The starting design is an 82-residue helical minibinder that rests against the strands and loops of a coat protein from the Fiersviridae. The structures and outcomes described here are all computational predictions, not experimental measurements.

Target sequence: MAAAADLTLKNNAAANVTFNVYSVEPDAVEWIESGATSILGTSRLRVNRKIPADKSNGVYRIGGRLTRPVVNGTTGALDGTLTANFEILRPAKISVAEVDELVARFKEAVGQAIIKSAAESGAIPT

Starting binder sequence: SYSAKELENMLEELLAEMKRLAEEVENTDDPAEIQRIKQAVDKAFKKLQGVLKAMGARSTKRQRELYDQVEDLMIEIMEKIN

Backbone model:
């Protein structure tokens, strides 16, 4: 596993957003967005793992949480915080190649316009 | 680049400044003073962002504790003046 390093994400305009490593613990890493205009509007990403007691037959869990506080453009006050959570469960017997395929599909699913529209409207496709 | 102790000292200075500004915000309704406090917090926030970049993966527990205290006070101040 590679050492924790800063992340460069793309925002909706395809511009870079850097998340600096903030903390590294045995079972969790946290990043904080650099370059936000307000402390109130600073995003965070936390990724954690849970190792099963039975490493041969149990299920490994990777959880993530991305928070994006939204600051009112007129008043500067916090309007609220958007949160996205994910979890990837890997039974110990499942190959790395199968995990890689799931991750590729998960990434594509989250990026689908119909899913984005559901988040925007609060309504699922019919 | 900054040493671990230099980063700690910078965070301690930011914390002391945020404590002073938090007290000032509680004791004034003057719009000009509120704007001055906002500008001081904005300047401190830019310094904090620089410290965060310098801390990296090897940040110490003490640095993170100080960072959190500075951040908490900044949030408190900004919520009161916005």
């Amino acid at each position: 596993m590679a050492a924790a390093a800063d992340l460069t994400l793309k925002n909706n305009a395809a511009a870079n957003v850097t998340f600096n490593v903030y903390s590294v613990e045995p079972d969790a890493v946290e990043w904080i967005e650099s370059g936000a205009t307000s402390i109130l509007g600073t995003s965070r990403l936390r990724v954690n793992r849970k190792i099963p007691a039975d490493k041969s037959n149990g299920v490994y869990r990777i959880g993530g949480r991305l928070t994006r506080p939204v600051v009112n453009g007129t008043t500067g006050a916090l309007d609220g915080t958007l949160t996205a959570n994910f979890e990837i469960l890997r039974p110990a017997k499942i190959s790395v190649a199968e995990v890689d395929e799931l991750v590729a599909r998960f990434k594509e699913a989250v990026g689908q316009a119909i899913i984005k529209s559901a988040a925007e409207s609060g309504a699922i496709p019919t | 680049s900054y040493s671990a102790k230099e980063l700690e000292n910078m965070l301690e200075e930011l914390l002391a400044e945020m404590k002073r500004l938090a007290e000032e915000v509680e004791n004034t309704d003057d719009p000009a003073e509120i704007q001055r406090i906002k500008q001081a917090v904005d300047k401190a926030f830019k310094k904090l962002q620089g410290v965060l970049k310098a801390m990296g993966a090897r940040s110490t527990k003490r640095q993170r504790e100080l960072y959190d205290q500075v951040e908490d006070l900044m949030i408190e101040i900004m919520e009161k003046i916005n």

The binder's second and third helices make most of the contacts. Its Leu52, Met55, Arg64 and Tyr67 gather around the target's Tyr22, a strand residue that also forms hydrogen bonds with binder Ser59, Arg64 and Asp68. Nearby, binder Phe45, Met74, Ile75 and Met78 cover the target loop running from Ala36 to Leu40, while binder Glu71 forms a salt bridge with target Arg44.

Each candidate is made by mutating the template, meaning the best design so far. Mutated residues always belong to the binder.

The first candidate changes phenylalanine 45 to methionine, methionine 55 to glutamate and tyrosine 67 to leucine. Phe45 lies along target Ala36 to Ile39, and the other two touch target Tyr22. It ranks far worse than the template, and no reliable bound arrangement emerges. Removing two aromatic rings while adding a charge beside Tyr22 probably disturbs both patches.

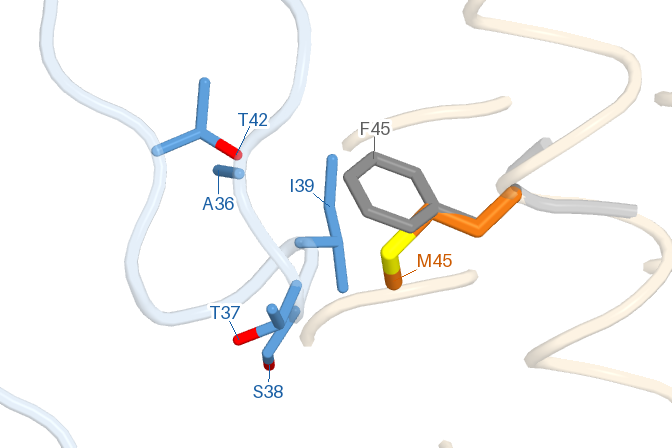
Phenylalanine 45 (gray) to methionine (orange), overlaid on the template's pose, with target Ala36 to Ile39 and Thr42 in blue. The close-ups each come from a single predicted structure, whose polar contacts are dashed; a bond that most other predictions lack is treated as absent in the text.

Next come serine 59 to methionine, arginine 64 to isoleucine and glutamate 79 to phenylalanine. Ser59 and Arg64 hydrogen-bond to target Tyr22, while Glu79 grazes target Leu40. The calculation disfavors this candidate and leaves its placement uncertain. One possible cost is the serine hydroxyl, whose bond to the target backbone methionine cannot reproduce.

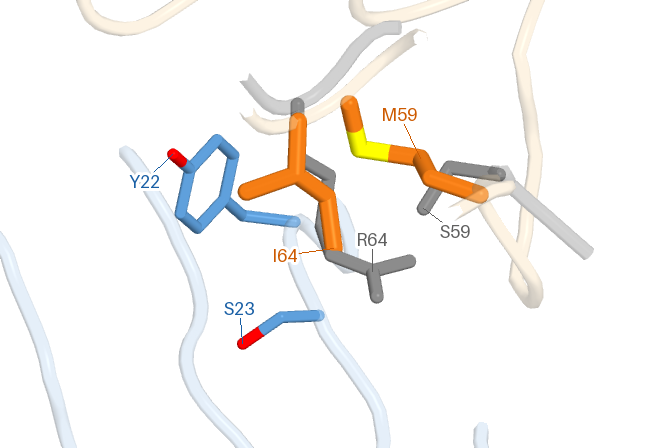
Arginine 64 to isoleucine and serine 59 to methionine, beside target Tyr22 and Ser23.

Another candidate combines leucine 52 to isoleucine, tyrosine 67 to glutamate and isoleucine 75 to leucine. Leu52 and Tyr67 both rest on target Tyr22 and Ile32, and Ile75 on target Ile39 and Leu40. The set is expected to hurt greatly. No dependable complex is available to inspect, but glutamate seems a poor substitute for a ring against this largely nonpolar surface.

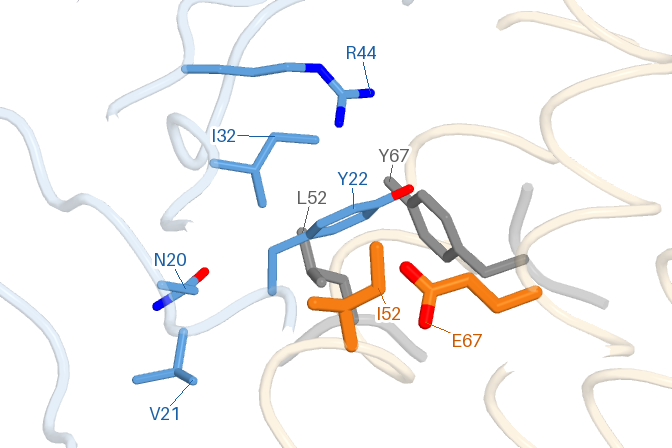
Leucine 52 to isoleucine and tyrosine 67 to glutamate, near target Asn20, Tyr22 and Ile32.

Tyrosine 67 to histidine is paired with isoleucine 75 to proline, again altering contacts with target Tyr22 and Ile32 and with target Ile39 and Leu40. The pair comes out far behind in the prediction, without a settled position. Proline lacks the backbone hydrogen a helix needs and may distort the third helix, while histidine offers a smaller, more polar ring.

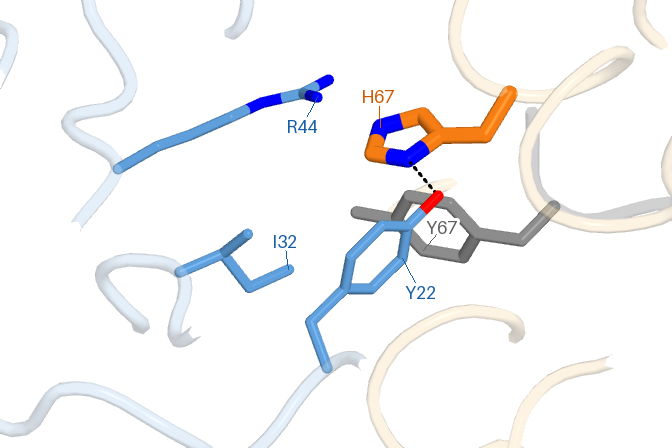
Tyrosine 67 to histidine, with target Tyr22, Ile32 and Arg44.

Phenylalanine 45 to asparagine and lysine 53 to serine replace the ring on the target's Ala36 loop and a side chain touching target Asn20. This candidate ranks worse, and how it would sit is unclear. Both replacements are short and polar, so they likely cover less of the target.

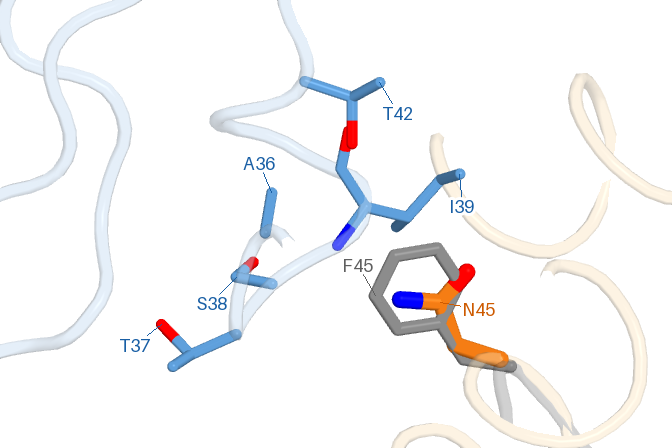
Phenylalanine 45 to asparagine, beside target Ala36 to Ile39.

Glycine 56 to arginine comes with arginine 64 to glutamate. Gly56, in a binder loop, brushes target Val21, and Arg64 lies against target Tyr22 and Ser23. The calculation strongly disfavors the pair and finds no convincing fit. The loop may need glycine's flexibility, or the charge reversal may be unwelcome near target Glu25.

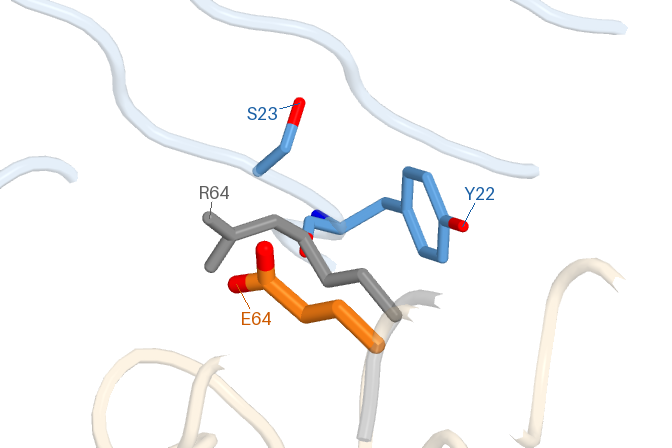
Arginine 64 to glutamate, next to target Tyr22 and Ser23.

Phenylalanine 45 to methionine and tyrosine 67 to leucine return, now with glutamate 79 to leucine. The original residues meet the target at the Ala36 loop, at Tyr22 and Ile32, and lightly at Leu40, respectively. The result ranks far worse and cannot be placed reliably. Since binder Met55 is intact this time, suspicion falls more heavily on losing one or both rings.

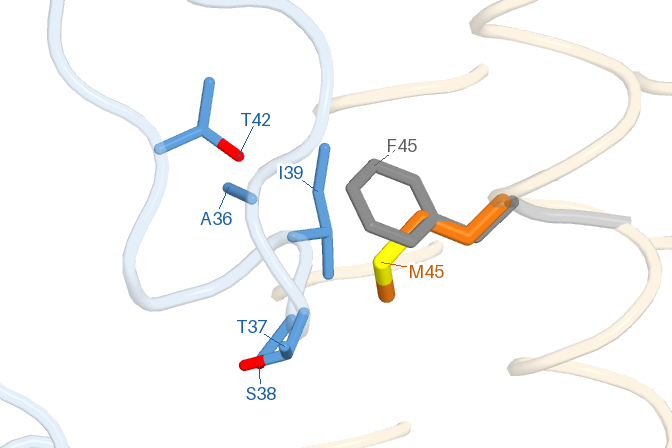
Phenylalanine 45 to methionine, overlaid on the template's pose near target Ala36 to Ile39.

The next candidate changes glutamine 49 to threonine, alanine 57 to tryptophan and aspartate 68 to glutamate. Gln49 hydrogen-bonds to the backbone of target Ala36, Ala57 skims target Ala4, Val21 and Val24, and Asp68 bonds to target Tyr22. It comes out far ahead in the prediction and becomes the template.

Thr49 now sits against target Ser34, Trp57 lies on target Ala3 and Val21, and Glu68 keeps the hydrogen bond to Tyr22. The unchanged binder Arg64 also shows a salt bridge to target Glu25. Glutamate's extra reach may improve the bond geometry, and the new packing may contribute, but no single mutation can claim the gain.

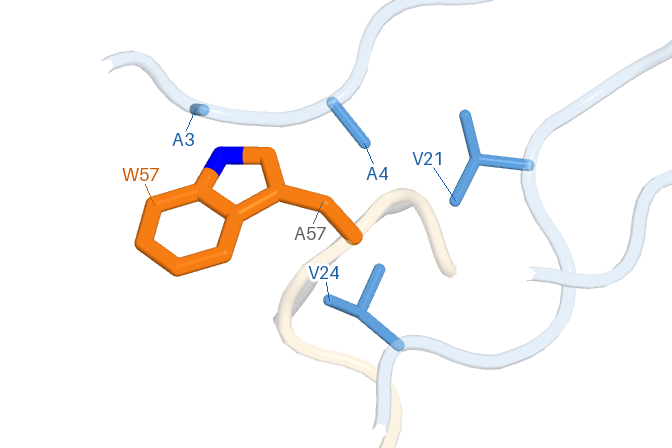
Alanine 57 to tryptophan, among target Ala3, Ala4, Val21 and Val24.

On this template, arginine 64 to glutamine, glutamate 71 to aspartate and asparagine 82 to valine are made together. Arg64 and Glu71 pair with target Glu25 and Arg44, and Asn82 hydrogen-bonds to the backbone of target Gly76. The candidate ranks far worse, with no trustworthy placement. Neutralizing one salt-bridge partner, shortening another and removing an amide could undermine all of these polar links.

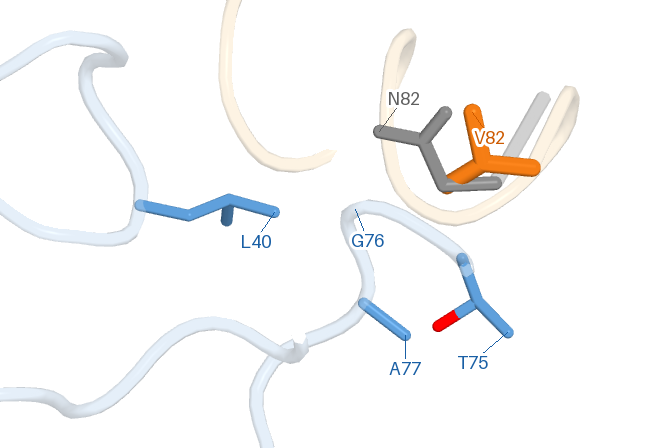
Asparagine 82 to valine, overlaid on the template's pose by target Thr75, Gly76 and Ala77.

Glutamate 68 to leucine and isoleucine 75 to leucine alter a hydrogen-bond partner of target Tyr22 and a contact with target Ile39 and Leu40. Together they are expected to hurt badly, and the complex is left unresolved. Leucine's side chain cannot form the hydrogen bond, although the altered branching at position 75 may matter too.

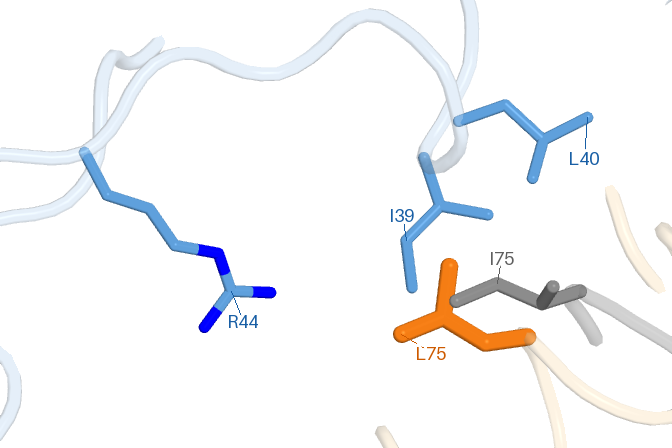
Isoleucine 75 to leucine, with target Ile39, Leu40 and Arg44.

Alanine 44 to glycine, threonine 49 to glutamine and leucine 52 to histidine follow. Ala44 makes no consistent contact, Thr49 touches target Ser34, and Leu52 nestles among target Asn20, Tyr22 and Ile32. The calculation heavily disfavors the combination and yields no clear arrangement. Gln49 is compatible with the starting complex, so a polar ring at 52 or a helix-loosening glycine may better explain the lost fit.

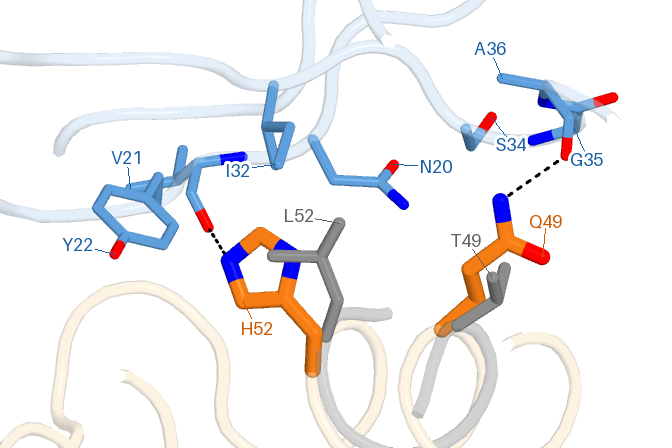
Leucine 52 to histidine and threonine 49 to glutamine, near target Tyr22, Ile32 and Ser34.

Phenylalanine 45 to glutamate is joined by glutamate 71 to aspartate. Both original residues touch target Ile39, and Glu71 also pairs with target Arg44. This candidate falls far behind in the prediction and lacks a well-defined position. A charge replacing the ring probably suits Ile39 poorly, and the shorter acid may struggle to reach Arg44.

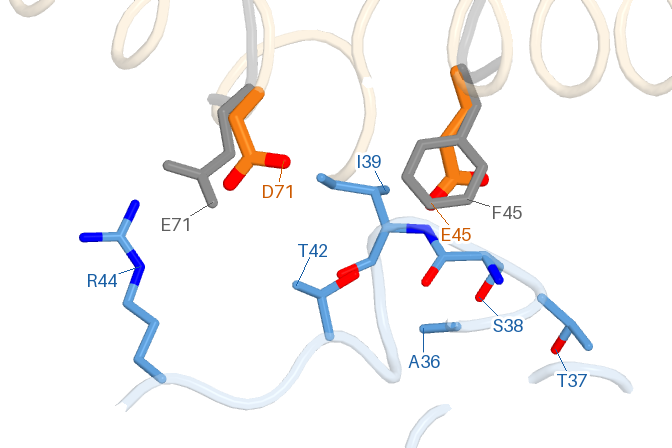
Phenylalanine 45 to glutamate and glutamate 71 to aspartate, overlaid on the template's pose near target Ile39 and Arg44.

Tryptophan 57 to alanine and tyrosine 67 to phenylalanine change the residues lying on target Ala3 and Val21 and on target Tyr22 and Ile32. The candidate ranks about the same, so the template stays. Ala57 returns to glancing contacts, while Phe67 keeps both of tyrosine's partners. Unless the two effects cancel, the ring at 67 matters more than its hydroxyl, and Trp57 supplies little of the earlier gain.

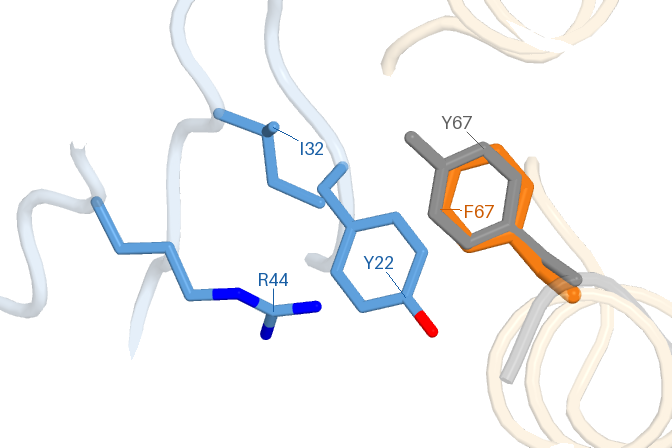
Tyrosine 67 to phenylalanine, beside target Tyr22, Ile32 and Arg44.

Aspartate 72 to alanine is combined with glutamate 79 to glutamine. Asp72 has no regular partner on the target, and Glu79 only grazes target Leu40. The calculation favors this candidate, and both mutations pass into the template.

Ala72 still makes no lasting contact, and Gln79 lightly brushes target Leu40 and Leu78, so their contacts do not explain the gain. Removing two negative charges may ease repulsion along the acidic third helix, and alanine generally suits a helix better than aspartate does.

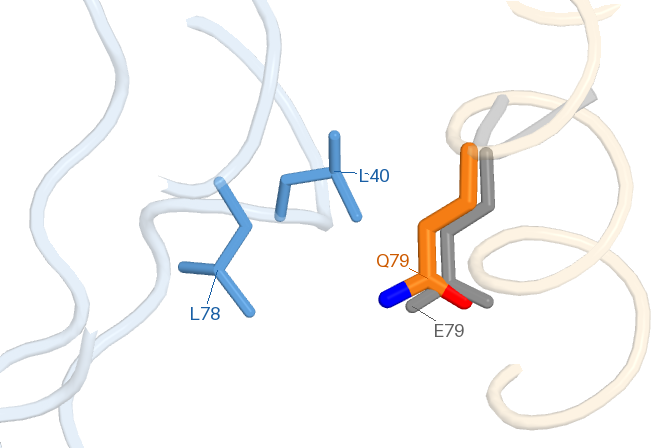
Glutamate 79 to glutamine, near target Leu40 and Leu78.

Next are tyrosine 2 to proline, glutamine 35 to alanine and phenylalanine 45 to histidine. Of these, only Phe45 consistently meets the target, along Ala36 to Ile39. The prediction is essentially level, and the template is retained. His45 touches target Ser38 and Ile39 but no longer Ala36 or Thr37, suggesting that a smaller flat ring can do much of phenylalanine's work.

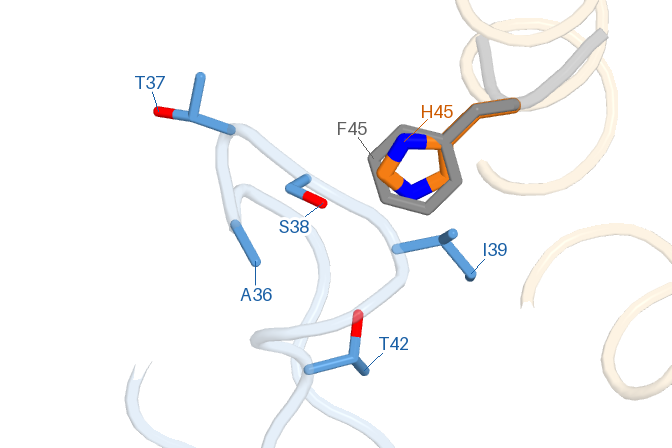
Phenylalanine 45 to histidine, with target Ala36 to Ile39 and Thr42.

Another candidate carries arginine 64 to asparagine, isoleucine 75 to valine and asparagine 82 to arginine. Arg64 engages target Tyr22, Ser23 and Glu25, Ile75 covers target Ile39 and Leu40, and Asn82 bonds to target Gly76. It ranks far worse, and its orientation is uncertain. Shorter side chains at 64 and 75 likely give up a salt bridge and some packing, while arginine may be too long to replace Asn82.

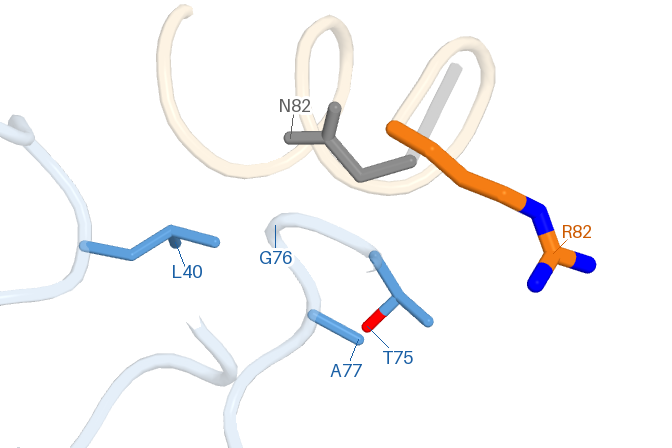
Asparagine 82 to arginine, beside target Leu40 and Thr75 to Ala77.

Leucine 52 to alanine and isoleucine 75 to tyrosine act on the contacts around target Tyr22 and target Ile39, respectively. These mutations are expected to hurt severely, and no credible complex results. Alanine may leave a hollow in one patch while tyrosine crowds the other.

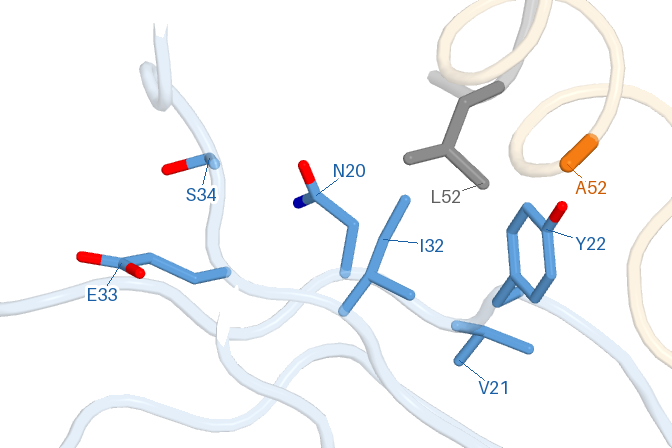
Leucine 52 to alanine, among target Asn20, Tyr22 and Ile32.

Glutamate 68 to arginine, glutamate 71 to methionine and methionine 74 to glutamine all fall on the third helix. In the current template both glutamates form salt bridges with target Arg44, Glu68 also bonds to target Tyr22, and Glu71 and Met74 touch target Ile39. The candidate comes out far behind in the prediction, with no assured placement. It probably trades attraction to Arg44 for repulsion and weakens the nonpolar contact at position 74.

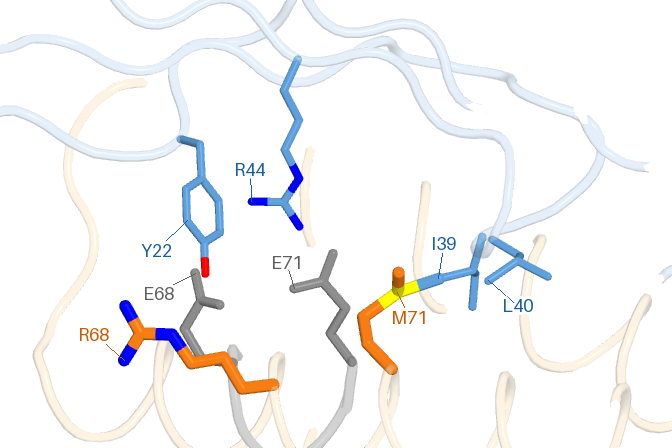
Glutamate 71 to methionine and glutamate 68 to arginine, near target Tyr22, Ile39 and Arg44.

The best design overall therefore carries glutamine 49 to threonine, alanine 57 to tryptophan, aspartate 68 to glutamate, aspartate 72 to alanine and glutamate 79 to glutamine. It ranks far better than the start, and its interface is predicted with confidence.

Final binder sequence: SYSAKELENMLEELLAEMKRLAEEVENTDDPAEIQRIKQAVDKAFKKLTGVLKAMGWRSTKRQRELYEQVEALMIEIMQKIN

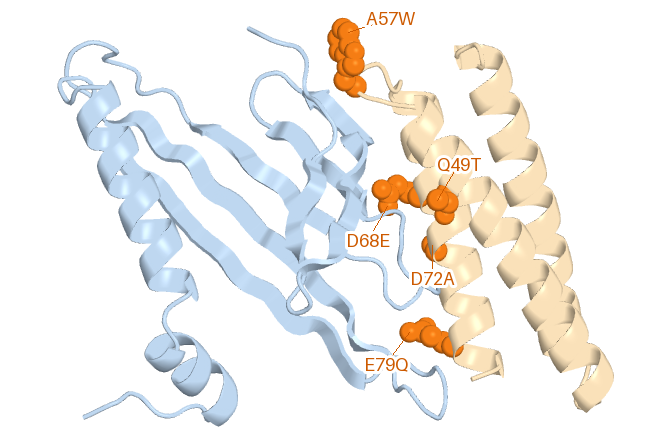
The whole final complex, with the target pale blue, the binder pale orange and the side chains that differ from the start as orange spheres.

Against this target, the predictions favor a binder that covers two largely nonpolar patches and secures them with polar links. Around target Tyr22 and Ile32, they favor leucine at binder position 52, methionine at 55 and either tyrosine or phenylalanine at 67. On the target loop bearing Ile39 and Leu40, they favor a flat ring at binder position 45, phenylalanine or histidine, alongside the nonpolar Met74, Ile75 and Met78.

The favored polar arrangement has binder Glu68 and Glu71 facing target Arg44, with Glu68 also bonding to target Tyr22. Binder Arg64 pairs with target Glu25, and binder Ser59 and Asn82 bond to the target backbone. At the edges, Thr49 and the uncharged Ala72 and Gln79 belong to favored combinations, while the bulk of Trp57 appears optional.

The calculation disfavors candidates that remove the ring at 45 or 67, take the charge from 64, 68 or 71, shorten Glu71, or put proline or glycine within a contacting helix. Every candidate that alters Leu52 or Ile75, even conservatively, also ranks far worse. Because all these mutations come in groups, the cautions apply most firmly to the combinations, and each position's share remains an inference.